Side-chain requirements of a nanobody designed against Rubrivivax TorD

The target was the cytoplasmic chaperone TorD from Rubrivivax. The site comprised a helical surface and the adjoining loop at the C-terminal end of this sequence: MSEMQVHNGDEAPTRAALWALLARVVIERPTPQWLDELDTELATVEAGRPLAPQLSGLLVALRKSRRHPGGATVLAVDRTRLLSMVMHGETLSPPCESAALGAAPGGDRVLDVLRSYREAGYEAMAALGAPDHLGNELRFVAHLCRLEGEALAAGDAAAAQRWRAQQLRFLSRHVLAWVPAHCEQLAAKAATGYYAAAAVLIGRACKLALDELDPFTPMIPVAA

The binder was a 122-residue nanobody with the starting sequence: QVQLQESGGGLVQPGGSLRLSCAASGYTFEYFKENWVRQAPGEGREWVSGISWDGSSTYYADSVKGRFTIARDNVKNTLYLLMDSLKSDDTAVYYCARRQYENPDGPYAHYWGQGTQVTVSS

Folding the sequences together gives this model.
Amino acid sequence: MSEMQVHNGDEAPTRAALWALLARVVIERPTPQWLDELDTELATVEAGRPLAPQLSGLLVALRKSRRHPGGATVLAVDRTRLLSMVMHGETLSPPCESAALGAAPGGDRVLDVLRSYREAGYEAMAALGAPDHLGNELRFVAHLCRLEGEALAAGDAAAAQRWRAQQLRFLSRHVLAWVPAHCEQLAAKAATGYYAAAAVLIGRACKLALDELDPFTPMIPVAA
Amino acid sequence: QVQLQESGGGLVQPGGSLRLSCAASGYTFEYFKENWVRQAPGEGREWVSGISWDGSSTYYADSVKGRFTIARDNVKNTLYLLMDSLKSDDTAVYYCARRQYENPDGPYAHYWGQGTQVTVSS
């Protein structure tokens, strides 16, 4: 094998699992059952994996919440404050791309999100209240990673490359436009260490994503 | 609108030094890797250097390794190229470039600046 290794390109199932976990942390109500499942998932994370410090931070915060007799209830209240589409406090927008950017909910940004979903066969979860809700956009990235992995397993390198290109496009045009900045606000406003740590993890994952998907190689620029 | 504006070019003698700057606007600069590319008279464009989103990794073409230093200031949204030990072969228009991921049907294009001329007279 050449010394040029694509550390993130051949790990599409691993990326899909990460993005699915991030989406579920946003989507799932913090019931005792979900918290038990998440604890099990996070406890198996290897120290050398990308984001291991942030994943460990979430596990620590999760376990602190679980030790408190009303911990799940406290988390549920915080989730409603932070991730509900209803405004809670005047300084935090609803957790969707259009609201975070001050864009019209029926405008070009949301229409492009819906087009991206349709092109990849993703059906937005209506229960989240908006197609551009944080949970939907994260879940869609997981969906695209899964499609790449399936194409690679089927030996269809051309399809895998197209799904990878759609990951790069959606991350750069939509997720990175608002999610890291919104996560900074979430972390600052969170009443619980769990949601603060979740916000830090999600924000960091987004910032690393493009470099992981498009590792540096010398490139020949396309002439203008 | 993504906009990139290079500056700092000029005329310099062989062995001299120069610092190029690129002011970025219209996107969140700190989320994207950035590149310097040059085009000598009558030649195609040649990639020179690249830098990761947070500046933790830097990359250089063999022709400039050890002489050029790429850096970024994510507070000022500015990309830099520090050029030392300049040679006549370094004479070119220098561009900053950010990869454009919006074209799913072809090779990725780049957003480009207008360029800044560097002339190393011998």
């Amino acid at each position: 094998m050449s010394e040029m290794q694509v550390h993130n390109g051949d790990e599409a199932p691993t990326r899909a699992a990460l993005w699915a976990l991030l989406a579920r942390v946003v989507i799932e109500r913090p019931t005792p059952q979900w918290l038990d499942e998440l604890d099990t998932e996070l406890a198996t994370v290897e120290a050398g994996r990308p984001l291991a410090p942030q994943l460990s931070g979430l596990l620590v915060a999760l376990r602190k919440s679980r030790r408190h007799p009303g911990g799940a209830t406290v988390l549920a209240v915080d989730r409603t404050r932070l991730l509900s589409m209803v405004m809670h406090g005047e300084t935090l927008s609803p957790p969707c791309e259009s609201a975070a950017l001050g864009a019209a909910p029926g405008g070009d940004r949301v229409l492009d999100v819906l087009r991206s979903y349709r092109e990849a066969g993703y059906e937005a979860m209506a229960a989240l209240g908006a197609p551009d809700h944080l949970g939907n956009e994260l879940r869609f990235v997981a969906h695209l990673c899964r499609l790449e992995g399936e194409a690679l397993a089927a030996g269809d390198a051309a399809a895998a490359q197209r799904w990878r290109a759609q990951q790069l496009r959606f991350l750069s045009r939509h997720v990175l436009a608002w999610v890291p900045a919104h996560c900074e606000q979430l972390a600052a406003k969170a009443a619980t260490g769990y949601y603060a740590a979740a916000a830090v993890l999600i924000g960091r994952a987004c910032k690393l994503a493009l470099d992981e998907l498009d590792p540096f190689t010398p490139m020949i620029p396309v002439a203008a | 609108q993504v906009q990139l504006q290079e500056s700092g070019g000029g005329l310099v003698q062989p062995g001299g030094s120069l610092r190029l700057s690129c002011a970025a606007s219209g996107y969140t600069f700190e989320y994207f890797k950035e590149n310097w590319v040059r085009q000598a008279p009558g030649e195609g464009r040649e990639w020179v250097s690249g830098i990761s989103w947070d500046g933790s990794s830097t990359y250089y073409a063999d022709s400039v390794k050890g002489r050029f230093t790429i850096a970024r200031d994510n507070v000022k949204n500015t990309l830099y190229l520090l050029m030392d030990s300049l040679k006549s072969d370094d004479t070119a228009v220098y561009y900053c470039a950010r990869r454009q991921y919006e074209n799913p049907d072809g090779p990725y294009a780049h957003y480009w600046g207008q360029g800044t001329q560097v002339t190393v007279s011998s």

All structures were computational models, and effects on binding were predicted from them rather than measured. Numbering ran sequentially along each chain, not by an antibody scheme. Each variant was built on, and compared with, the best design so far, termed the parent sequence.

The S52G/P107L variant was predicted to perform worse than the parent sequence. In the parent, S52 in CDR2 only grazed target D211, as P107 in CDR3 did target V222. The variant could not be placed reliably on the target, and such marginal contacts did not explain the decline.

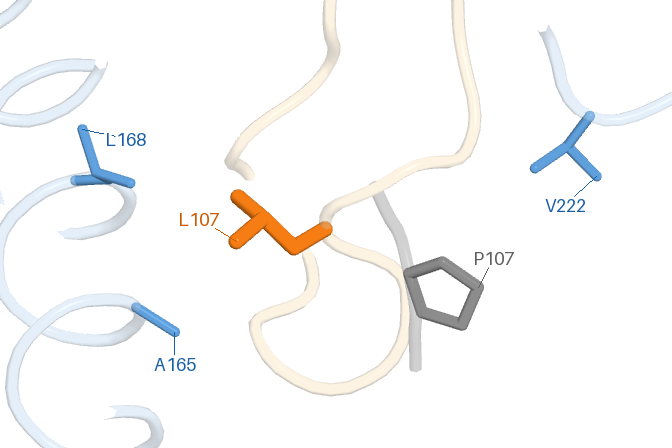
P107L overlaid on the parent pose near target A165, L168 and V222, with the old side chain gray, the new one orange and target residues blue. The close-ups each come from a single predicted structure, whose polar contacts are dashed; the text goes by what most predictions agree on, which may be fewer bonds.

Y59T/E102I was classed as strongly affinity-reducing in the predictions. Y59 in CDR2 had rested against target F216, while E102 in CDR3 had lain at the edge of target R169, S172 and R173. No dependable complex emerged. Losing either an aromatic contact or a negative charge near two arginines could have been responsible.

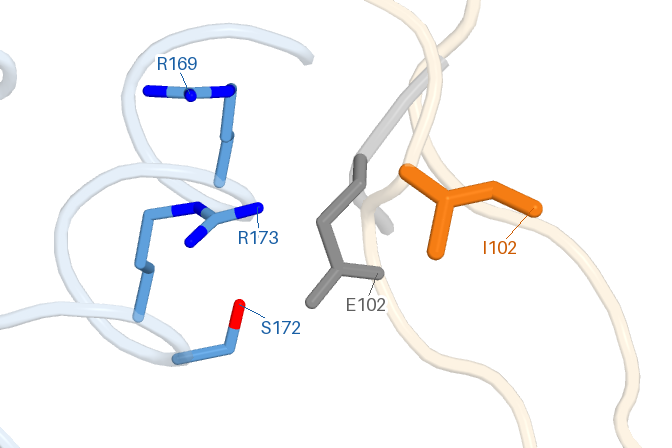
E102I overlaid on the parent pose, with target R169, S172 and R173.

With Q100N/G106N, predicted binding rose, and both mutations were carried forward. Neither CDR3 position had made a persistent target contact, and afterwards only N106 reached the target, brushing V222. So small a contact hardly accounted for the gain, which may have reflected a change in loop conformation.

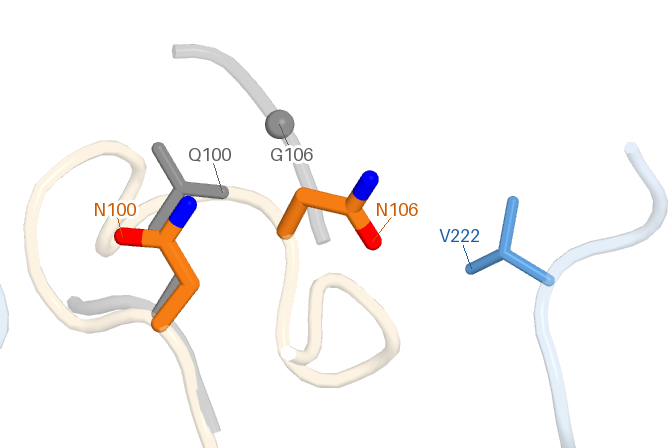
Q100N/G106N, with target V222.

The affinity of Y101A/Y108V was estimated to be far below that of the parent sequence. In CDR3, Y101 had nestled among target L168, S172, L210 and D214, hydrogen bonding to the aspartate, and Y108 had leaned on target V222. The variant had no well-defined binding mode, plausibly because the smaller side chains could not fill the space left by the rings.

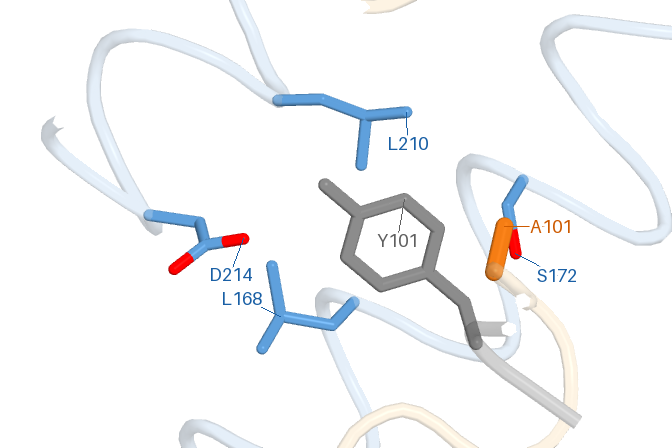
Y101A overlaid on the parent pose, with target L168, S172, L210 and D214.

R99Y was predicted to perform far worse than the parent sequence. R99 in CDR3 had lain against target D214 and formed a salt bridge with it, whereas the variant yielded no reliable placement. A neutral tyrosine could not reproduce that pairing, suggesting that positive charge mattered here.

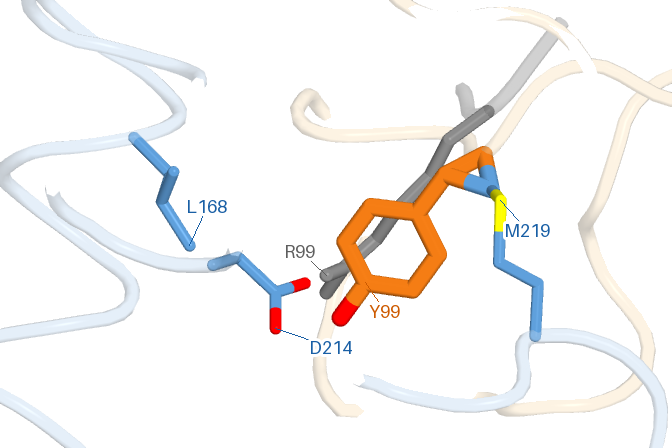
R99Y, with target L168, D214 and M219.

K33S/Y101F was computed to reduce affinity. K33 in CDR1 had made a salt bridge with target D214 and a hydrogen bond to its backbone. Serine retained contact with target F216 but hydrogen bonded to target D211 instead. F101 preserved the tyrosine's packing but, lacking a hydroxyl, lost its hydrogen bond to D214. Binder R99 also lost packing against D214, and P104 against target A165 and R169. A looser hold on D214 was a likely cause, although neither mutation was isolated.

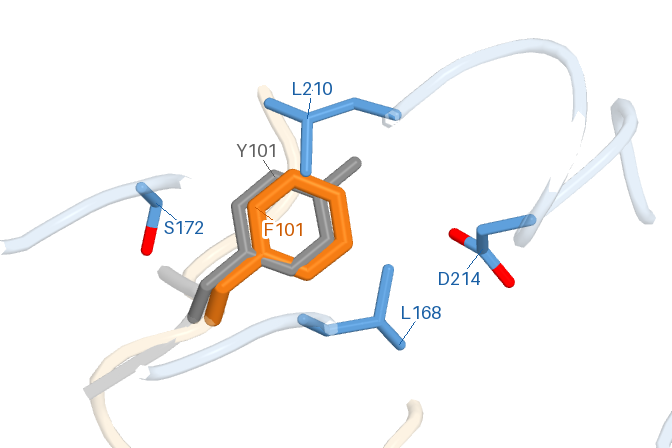
Y101F, with target L168, S172, L210 and D214.

With F32M/Y101F/Y108W, predicted binding fell sharply. F32 in CDR1 had contacted target L210, Y101 had hydrogen bonded to target D214, and Y108 had met target V222. No trustworthy arrangement was found for the variant, and the effects of a flexible methionine, a missing hydroxyl and a larger ring could not be separated.

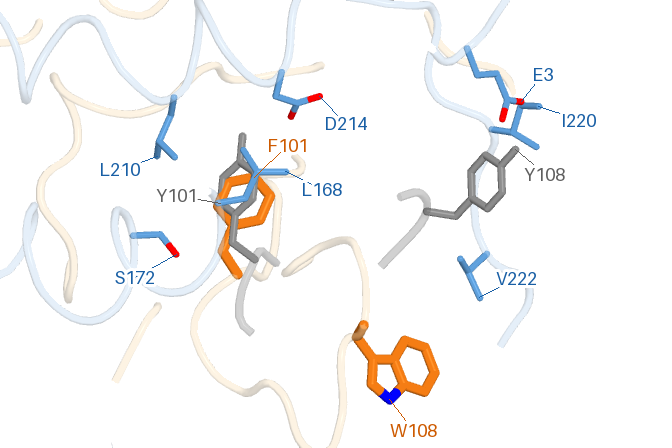
Y101F/Y108W overlaid on the parent pose, with target residues including L168, L210, D214 and V222.

The affinity of N103I was estimated to exceed that of the parent sequence, and the mutation was retained. This CDR3 position made no lasting target contact as either a polar asparagine or a hydrophobic isoleucine, so the contacts left the improvement unexplained.

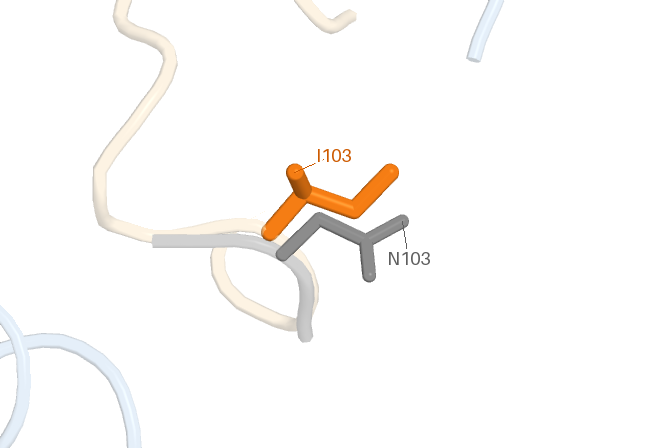
N103I, with no target residue close enough to be drawn.

E34M/G50Y/Y59F was predicted to outperform the parent sequence and replaced it. In CDR2, G50 had scarcely reached target F216, whereas Y50 packed against it, and F59 maintained the contact that Y59 had made with the same ring. Binder W53 gained a hydrogen bond to target D211. Position 34 in CDR1 had no stable target contact before or after. Fuller aromatic enclosure of F216 offered a reasonable explanation, but the gain belonged to the three mutations jointly.

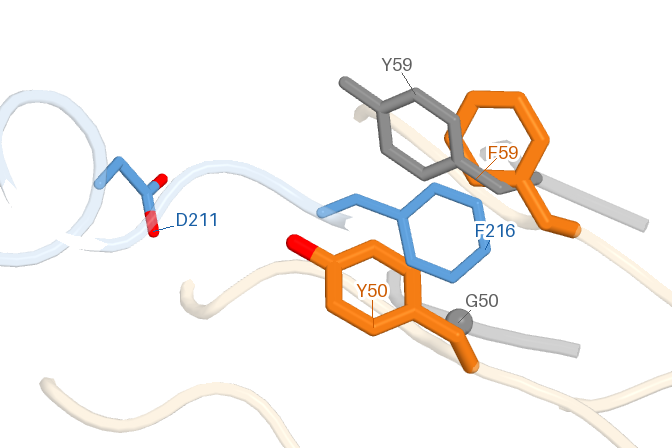
G50Y/Y59F, with target D211 and F216.

K33F was computed to be strongly affinity-reducing. Phenylalanine still touched target D214 but offered neither the lysine's salt bridge nor its hydrogen bond to the backbone. Binder W53 also lost its hydrogen bond to target D211, and framework W112 its packing against target V222. Nonpolar bulk was apparently a poor substitute for a charged donor beside this aspartate.

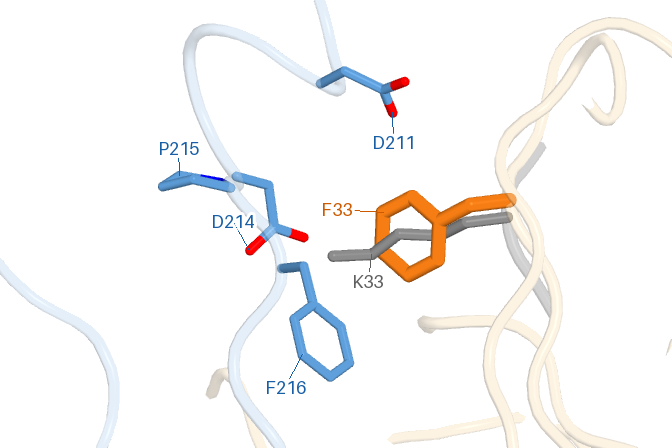
K33F, with target D211, D214, P215 and F216.

With S52F, predicted binding decreased. Where serine had only skimmed target D211, phenylalanine pressed against target L208, D211 and E212. However, binder F32 lost contact with target S172, and F59 with target F216, while the W53 hydrogen bond to D211 gave way to one from the binder backbone. Binder E30 gained a salt bridge with target K207 but approached the like-charged target E184. The large ring seemed to gain its contacts by disturbing the surrounding interface.

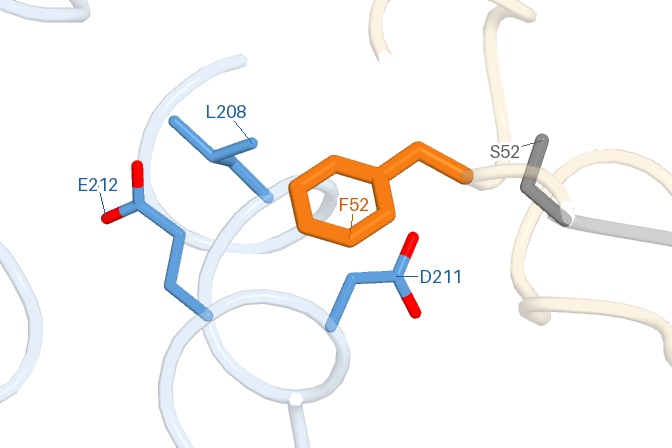
S52F, with target L208, D211 and E212.

The estimated affinity of R99N was lower than that of the parent sequence. The shorter, neutral asparagine hardly reached target D214, and the salt bridge disappeared. Binder Y108 gained contact with target I220, but P104 lost target R169 and W112 lost target A223. Together with R99Y, this pointed to a preference for a long, positively charged side chain.

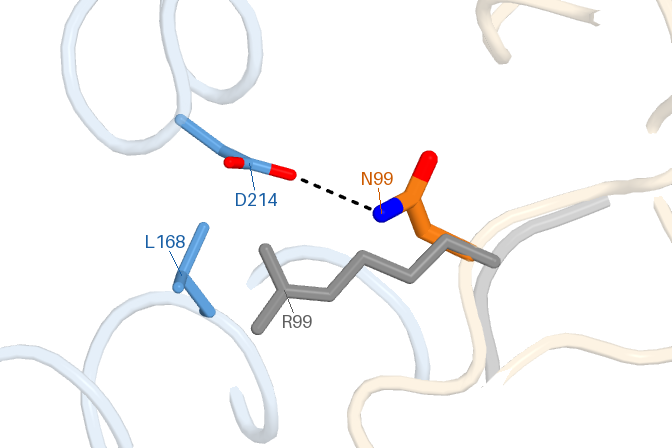
R99N, with target L168 and D214.

K33P/Y50G was predicted to fare far worse than the parent sequence. Proline lay against target L210 and F216 without the lysine's polar bonds to D214, and glycine gave up most of the tyrosine's contact with F216. Binder W53 again switched to a backbone hydrogen bond with target D211, and W112 lost packing against target V222 and A223. Both mutations may have contributed, in unknown proportions.

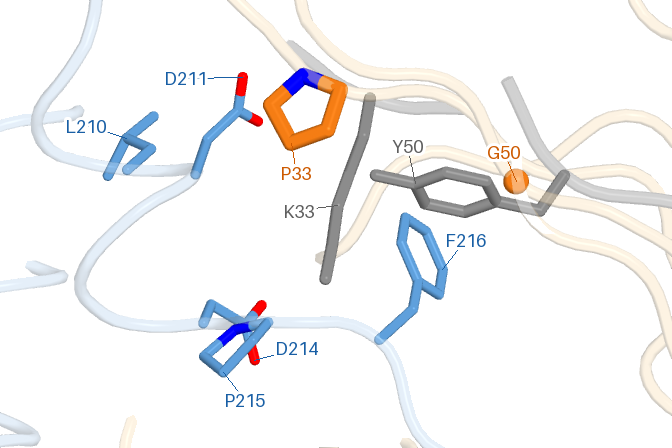
K33P/Y50G, with target L210, D211, D214, P215 and F216.

Y31D was classed as affinity-reducing in the predictions. Y31 in CDR1 had spanned target L176, P180 and K207. Aspartate kept contact with L176 and formed a salt bridge with K207, but no longer covered P180. Binder E30 also paired with K207, while coming close to target E184. The new charge pairs appeared not to compensate for removing a broad ring from this largely nonpolar patch.

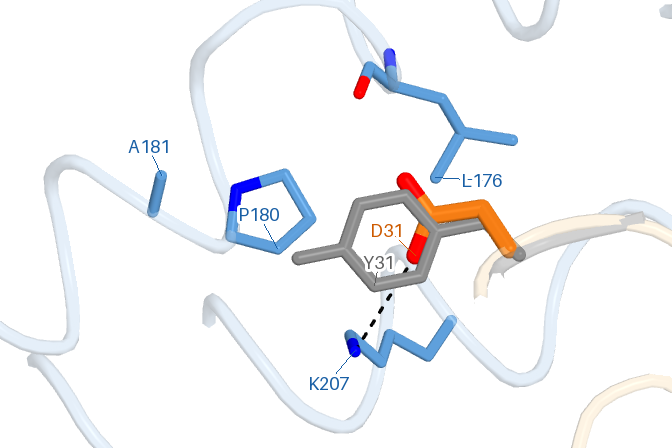
Y31D, with target L176, P180, A181 and K207.

The best design overall carried E34M/G50Y/Y59F/Q100N/N103I/G106N. It was predicted to bind far better than the starting design, through a confidently modelled interface, and had the sequence: QVQLQESGGGLVQPGGSLRLSCAASGYTFEYFKMNWVRQAPGEGREWVSYISWDGSSTFYADSVKGRFTIARDNVKNTLYLLMDSLKSDDTAVYYCARRNYEIPDNPYAHYWGQGTQVTVSS

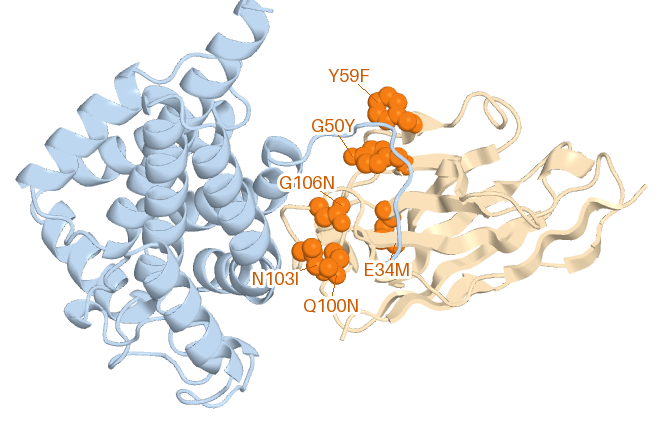
The final complex, with the target pale blue, the binder pale orange and side chains differing from the start as orange spheres.

Overall, the predictions favored a binder that surrounded target D214 with positive charge and hydrogen-bond donors, supplied by K33, R99 and Y101, with single mutations supporting the first two. They also favored aromatic side chains over nonpolar surfaces: Y31 on target L176 and P180 and, on evidence from combined mutations, Y101 on target L168 and L210, and Y50 and F59 around target F216. In the final model, binder E102 paired with target R169 and R173, while Y108, H110 and W112 hydrogen bonded to the backbone of the target's terminal loop. N100, I103 and N106 belonged to the preferred CDR3, for reasons the contacts left unclear. The changes to avoid were neutral residues at binder positions 33 and 99, smaller replacements for the interface aromatics, and a bulky ring at position 52, even when these created new contacts.